User: An arginine in a loop of the target, a PAAR domain-containing protein from Enterobacterales, meets both chains of this antibody Fv. How is it held?

The target sequence: MRKIIVKSSPTSTGGKVLEGIETITIDGFGTTLIGMQASCPACLKRVGNIVAKGPHQQFIKGIPIALEGDVVACGCPEGANVLMPLTSRVGVK

The starting design: VH: EVQLVQSGAEVKKPGSSVKVSCKASGYDFEYDPFHWVRQAPGQGLEWIGEIVPYNGNTKYNQKFKDRATLTVDKSTSTAYMELSSLRSEDTAVYYCARFDIERRINGFDVWGQGTLVTVSS VL: DIQMTQSPSSVSASVGDRVTITCKASQSIEDYRAWYQQKPGKSPKLLIYKGSNLASGVPSRFSDSGSGTDFTLTISSLQPEDFATYFCQQLNSYPATFGGGTKVEIK

Predicted starting complex, target first:
Amino acid sequence: MRKIIVKSSPTSTGGKVLEGIETITIDGFGTTLIGMQASCPACLKRVGNIVAKGPHQQFIKGIPIALEGDVVACGCPEGANVLMPLTSRVGVK
Amino acid sequence: EVQLVQSGAEVKKPGSSVKVSCKASGYDFEYDPFHWVRQAPGQGLEWIGEIVPYNGNTKYNQKFKDRATLTVDKSTSTAYMELSSLRSEDTAVYYCARFDIERRINGFDVWGQGTLVTVSS
Amino acid sequence: DIQMTQSPSSVSASVGDRVTITCKASQSIEDYRAWYQQKPGKSPKLLIYKGSNLASGVPSRFSDSGSGTDFTLTISSLQPEDFATYFCQQLNSYPATFGGGTKVEIK
Repeated sequence: MRKIIVKSSPTSTGGKVLEGIETITIDGFGTTLIGMQASCPACLKRVGNIVAKGPHQQFIKGIPIALEGDVVACGCPEGANVLMPLTSRVGVK
Repeated sequence: EVQLVQSGAEVKKPGSSVKVSCKASGYDFEYDPFHWVRQAPGQGLEWIGEIVPYNGNTKYNQKFKDRATLTVDKSTSTAYMELSSLRSEDTAVYYCARFDIERRINGFDVWGQGTLVTVSS
Repeated sequence: DIQMTQSPSSVSASVGDRVTITCKASQSIEDYRAWYQQKPGKSPKLLIYKGSNLASGVPSRFSDSGSGTDFTLTISSLQPEDFATYFCQQLNSYPATFGGGTKVEIK
């Protein structure tokens, strides 16, 4: 299945997730929601909102959690900046 | 605190190359691109290019793509700009600068002190 | 490339004056713009970024207003330390480009 994204998770363009819920953590890192922001060093806009890709069935206060493969709407071509799991974290099914 | 410290002024002959260094301190520079900008005497600012320390990826202003080479040494937190085939019109102050992505400061919030490169016969 | 046309090229002003500097982008840059101040012999200093955000330590007499193509830096009451050259910049699309600069000098 898809791994849960947390603050500091890397992105495919060399960026990282900038936000997570500090009170709801996985191994000390805040859980990230759709609509939170990630960086992108590959474009001049530098930051974009996380946009859901595919189905999401896990929510915190009605907002879907961000998952591996969700995208960052930055200045790069649509779909190019993809969220990746933090390497020391266990995925969920 | 956050600082970019550049190498000293250089005098070069036409046709030669120059390599300017920019040492970063006071922050984790790996994910913030280094930018290079020049300013000819009495003129405005001209963007040369950028390099991402994390993966070494570069973007160049098309004007410089055949002559400029940007590199980074992560072990010393130092970026380099090399400009080859120098001409008199390359006489300028060369700046490095950075962009605080994590704080979402969409602008060059820290600049090096500048490096004067003079190209003369 | 996005061209940044900045005007005026210079302005003579007195302490206390309101100074306005305009910048026009050749196509929309949204709010991906910045303003810099540069004093002789010094590096540029960031004043304003991403529309109207003041950089740390920049006094509130500096402001930005405008659209994605036409925008203005205003110094509401010029101070002695404000005599400098000012540059606009776009950070929407590669290559990053600057306006030609505006020198604000003592009348």

Advisor: Every structure and binding effect discussed here is computed, not measured. Numbering is sequential along each chain; H: and L: mark the antibody's heavy and light chains, and target residues have no prefix.

That arginine, R46, forms a salt bridge with H:E50, hydrogen-bonds to H:H35 and L:Y94, and rests against H:P33, H:F99 and H:I101. The light chain covers neighbouring L44 and K45, while CDR-H3 reaches K16 and E19.

User: What does the replacement H:K59L, in CDR-H2, do?

Advisor: It ranks far worse than the start. Lysine donates a hydrogen bond to the backbone of A42, which leucine's side chain cannot do. That loss may be the cause, but the variant has no reliable modelled pose to check.

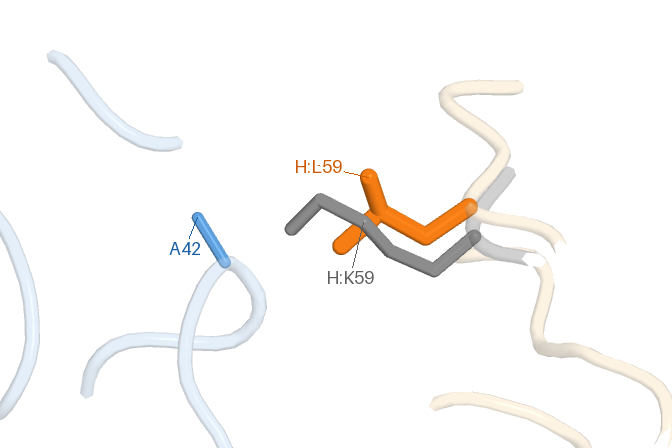
H:K59L beside A42, with the old side chain gray, the new one orange and target residues blue. In every panel, a dashed line is a polar contact in that particular model; only those that persist from model to model count as bonds in the text.

User: And L:Y94R, in CDR-L3?

Advisor: This is predicted to weaken binding. Tyrosine lies against C43 and L44 and hydrogen-bonds to R46. The variant's placement is uncertain, though a positive charge so near R46 is plausibly unwelcome.

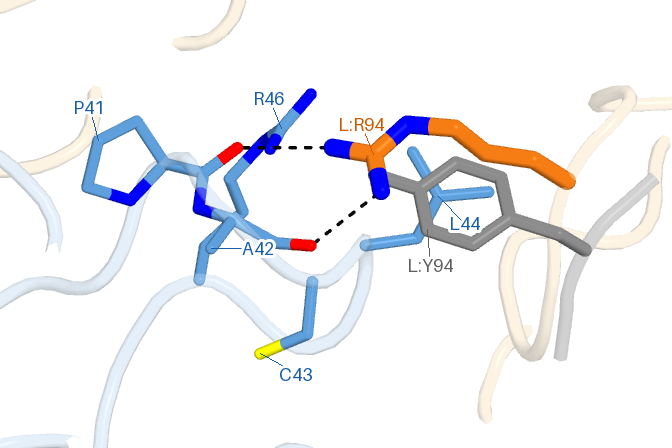
L:Y94R with target residues P41 to L44 and R46.

User: What about the opposite charge, L:Y94E?

Advisor: It ranks far worse, again without a dependable pose. Glutamate could in principle pair with R46, yet both charges lose to tyrosine, suggesting that the ring's fit against C43 and L44 matters more than charge.

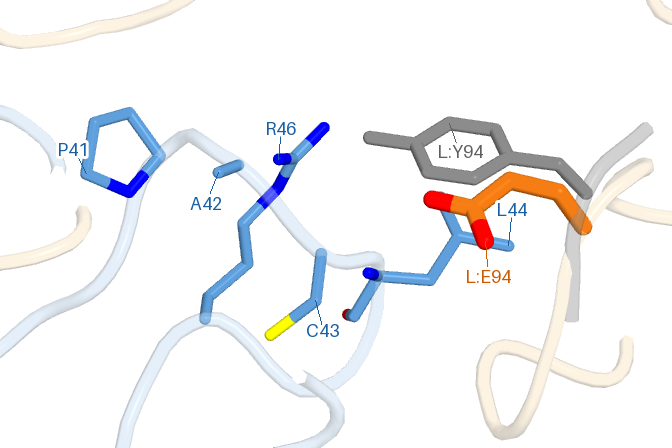
L:Y94E with target residues P41 to L44 and R46.

User: How does L:N92R fare in the same loop?

Advisor: It ranks worse, so the start remains the current lead. Asparagine only grazes L44 and K45. Arginine might repel K45, but its position is too uncertain to tell.

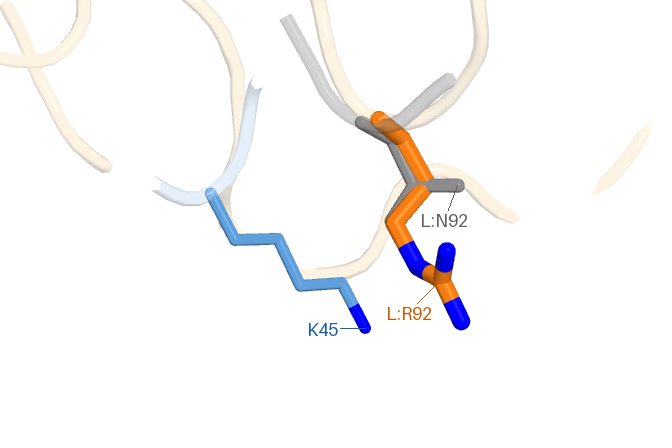
L:N92R near K45, with the variant laid onto the earlier design's pose.

User: What happens with H:V52Y, in CDR-H2?

Advisor: Binding is predicted to strengthen, and this becomes the current lead. Valine contacts only P41. Tyrosine keeps that contact, extends to G14 and hydrogen-bonds to its backbone. Glycine leaves its backbone accessible, which probably suits a flat ring tipped with a hydroxyl.

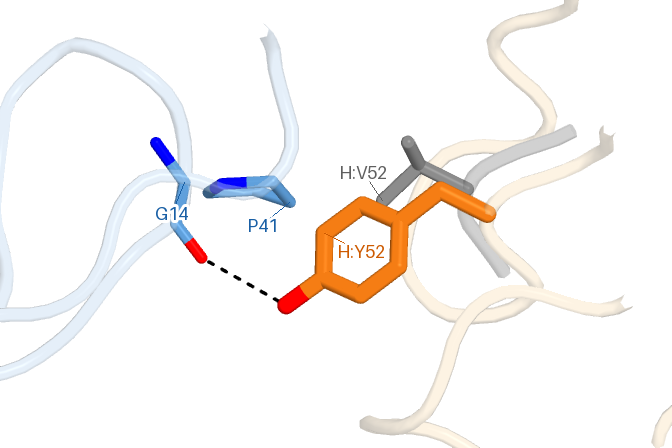
H:V52Y with target residues G14 and P41.

User: On that lead, what does L:N92G do?

Advisor: The design ranks worse. Glycine brushes L44 and K45 just as asparagine does, so the contacts don't explain it. Since arginine also loses here, asparagine may help shape CDR-L3.

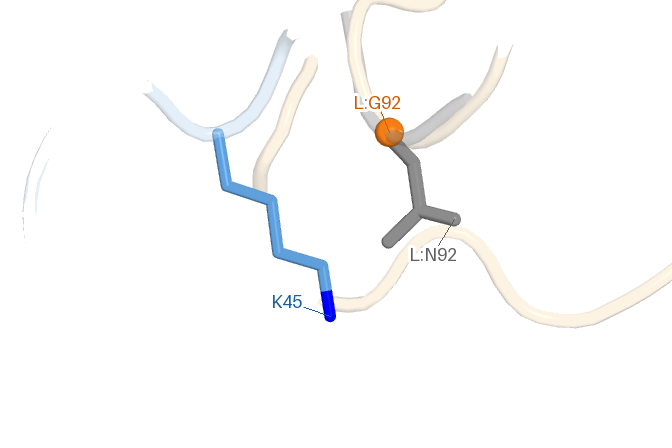
L:N92G near target residue K45.

User: How about H:P33D, in CDR-H1?

Advisor: It is predicted to weaken binding greatly. Proline rests against R46; aspartate makes a salt bridge to it, while H:I101 loses contact with P41. R46 already pairs with H:E50, so a second acid may not repay the cost of shedding water and losing proline's rigidity.

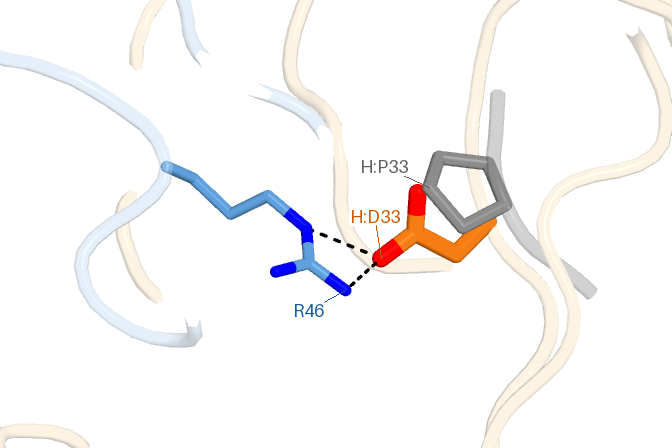
H:P33D beside target residue R46.

User: What comes of the round with L:L91Y, in CDR-L3?

Advisor: It ranks far worse. Leucine sits against L44, and tyrosine adds contact with K45, including a hydrogen bond between backbones. H:N106 and L:Y32 also pick up V47, but the hydrogen bonds from H:R104 to Q37 and H:N106 to the K45 backbone disappear. The larger ring seems to rearrange its neighbours at a net cost.

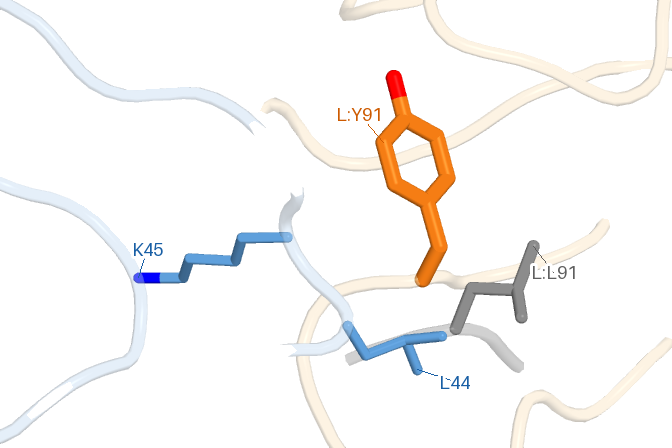
L:L91Y with target residues L44 and K45.

User: And H:Y52I, back in CDR-H2?

Advisor: Predicted binding weakens sharply. Isoleucine keeps P41 but gives up both the packing and the hydrogen bond at G14, presumably for lack of reach and a hydroxyl. New bonds from L:Y32 and L:Y94 to the backbones of V47 and L44 do not compensate.

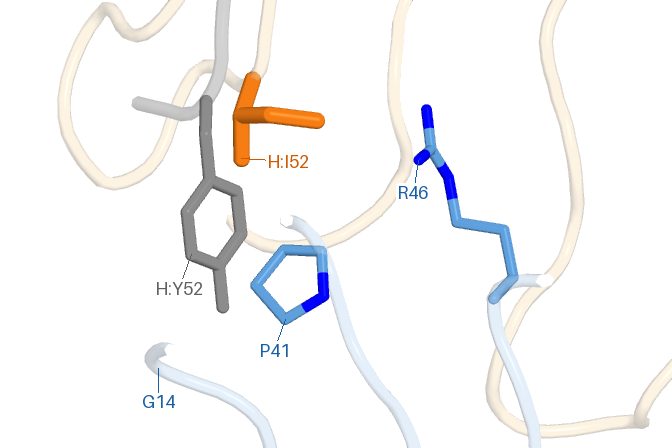
H:Y52I with target residues G14, P41 and R46.

User: What does L:S93V do in CDR-L3?

Advisor: The ranking is about the same, and the current lead keeps serine. Either side chain only skims L44. L:N92 gains a hydrogen bond to K45, with no evident benefit.

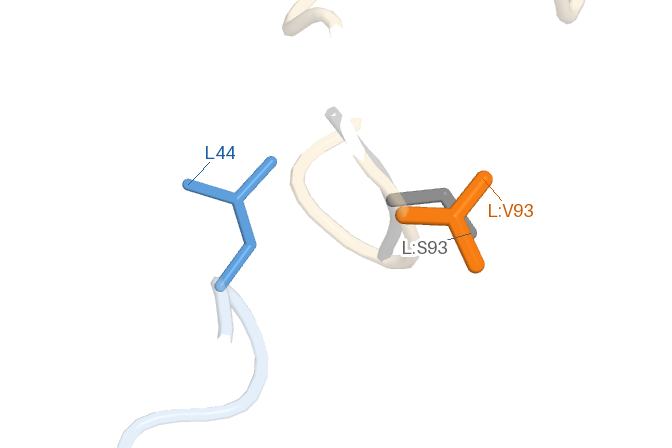
L:S93V near target residue L44.

User: How does H:F29D, in CDR-H1, turn out?

Advisor: It ranks better and joins H:V52Y in the current lead. Phenylalanine has no lasting target contact, whereas aspartate lightly touches K16. H:Y31 now leans on K16 too, although H:E102 loses its salt bridge there and H:I101 leaves P41. An acid near this lysine plausibly helps, but the mixed changes leave the cause unclear.

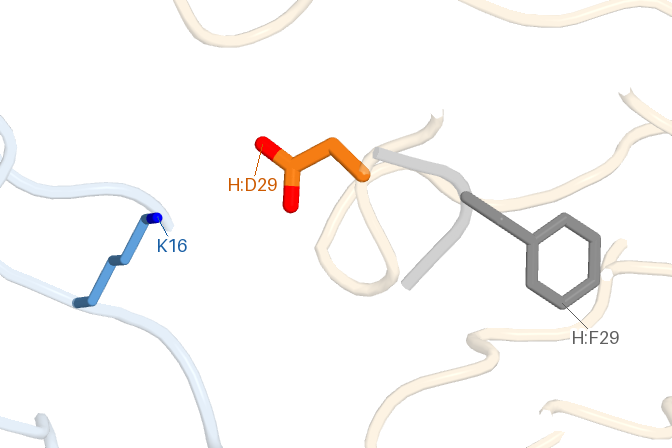
H:F29D near K16, with the old binder laid onto the new pose.

User: With that in place, what about H:P33E?

Advisor: It ranks far worse. Proline now scarcely meets R46, while glutamate lies against it and forms a salt bridge. H:E30 also pairs with K16. However, H:H35 and H:I101 lose their hold on R46, and H:Y52 loses its bond to G14. As with aspartate, an extra acid appears to disturb more than it adds.

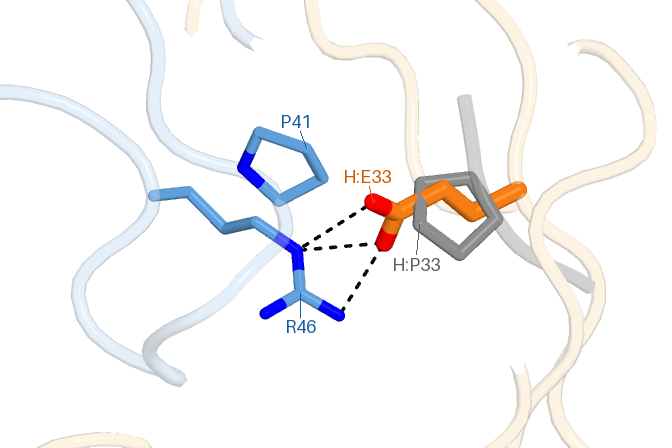
H:P33E with target residues P41 and R46.

User: What is the effect of H:Y52L?

Advisor: Leucine is predicted to weaken binding. It contacts both G14 and P41, as tyrosine does, but lacks the hydrogen bond. Added packing by H:Y31 on G14 and G15, and by H:Y54 on G14, does not make up the difference. Tyrosine outranks valine, isoleucine and leucine, which points to its ring and hydroxyl.

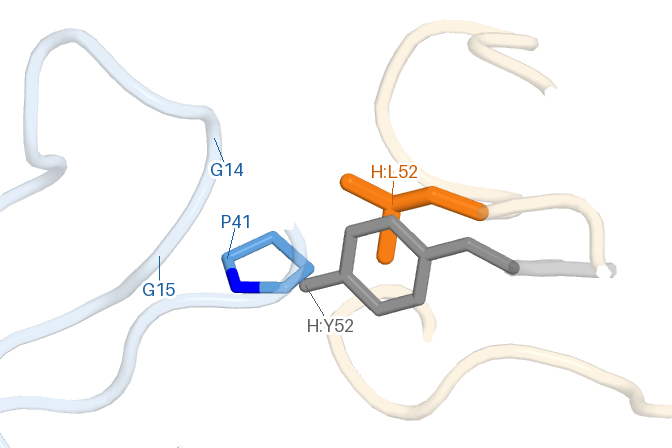
H:Y52L with target residues G14, G15 and P41.

User: And the replacement L:S93L?

Advisor: Predicted binding is essentially unchanged, so serine stays. Like serine and valine, leucine hardly reaches L44, suggesting that this position offers little surface to bury.

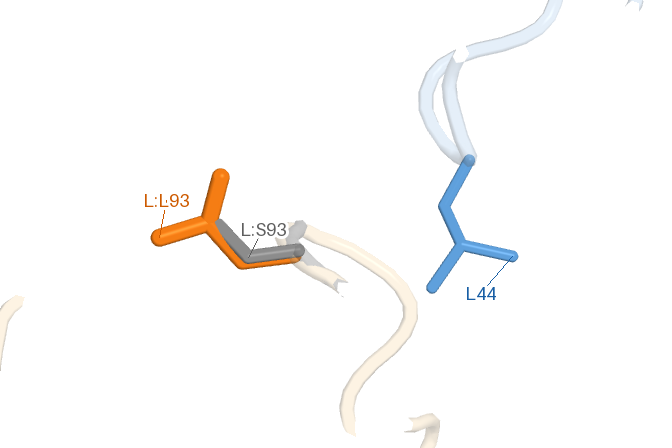
L:S93L near target residue L44.

User: How does L:E30Y, in CDR-L1, compare?

Advisor: It ranks far worse than the current lead. Glutamate forms a salt bridge with K45, while tyrosine finds no stable partner on the target. Losing that charge pair is the likely reason.

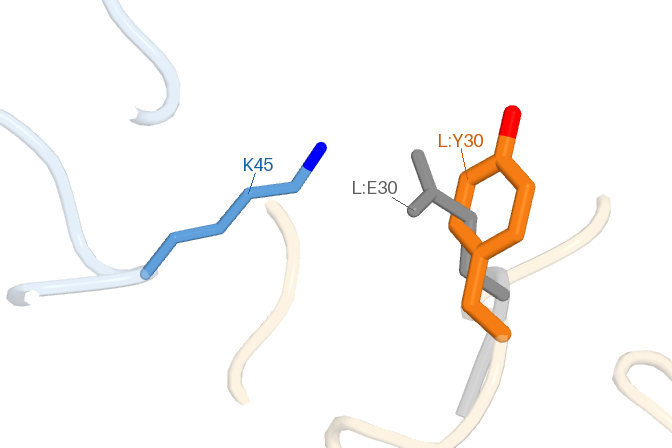
L:E30Y with target residue K45.

User: What does H:N106L do in CDR-H3?

Advisor: It is predicted to strengthen binding and is carried forward. Asparagine hydrogen-bonds to the K45 backbone; leucine merely brushes K45, R46 and V47. Meanwhile, H:E102 gains a salt bridge with K7 and recovers the one with K16. The benefit may therefore be indirect, through how CDR-H3 settles.

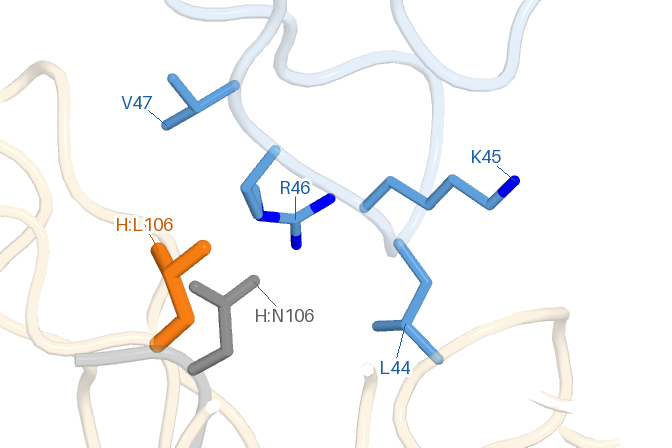
H:N106L with target residues L44, K45, R46 and V47.

User: Which design is best overall?

Advisor: The one combining H:V52Y, H:F29D and H:N106L ranks far better than the start. Its interface is confidently predicted, and H:D29 now forms a salt bridge with K16.

Its sequence: VH: EVQLVQSGAEVKKPGSSVKVSCKASGYDDEYDPFHWVRQAPGQGLEWIGEIYPYNGNTKYNQKFKDRATLTVDKSTSTAYMELSSLRSEDTAVYYCARFDIERRILGFDVWGQGTLVTVSS VL: DIQMTQSPSSVSASVGDRVTITCKASQSIEDYRAWYQQKPGKSPKLLIYKGSNLASGVPSRFSDSGSGTDFTLTISSLQPEDFATYFCQQLNSYPATFGGGTKVEIK

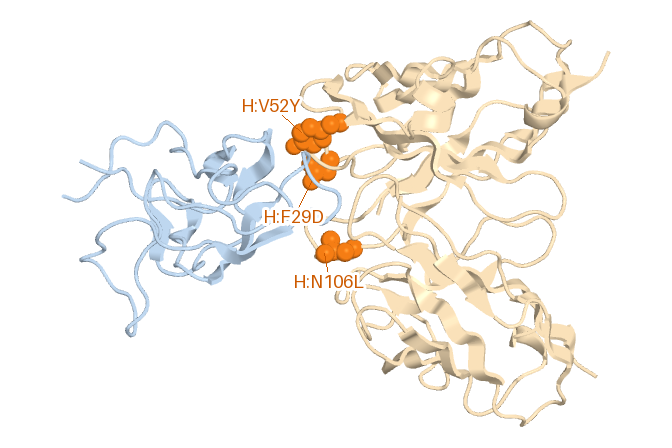
The whole final complex, target pale blue and binder pale orange, with side chains that differ from the start as orange spheres.

User: What does this target want from a binder?

Advisor: The predictions favor acids facing its lysines: L:E30 at K45, H:D29 at K16, and H:E102 at K7 and K16. They favor tyrosines that both pack and hydrogen-bond, H:Y52 at G14 and P41 and L:Y94 at C43, L44 and R46, plus H:K59 as a donor to the A42 backbone. Leucine is preferred at L:91 and H:106, and asparagine at L:92, while L:93 tolerates valine or leucine.

In the best model, H:E50, H:H35, H:F99 and H:I101 surround R46, L:Y32 rests on K45, and H:R104 pairs with E19, though no round tests these positions or H:E102 directly.

The predictions argue against a bulky ring at L:91, aliphatic side chains at H:52, a charge at L:94, and an acid in place of H:P33, even when it makes a new salt bridge to R46.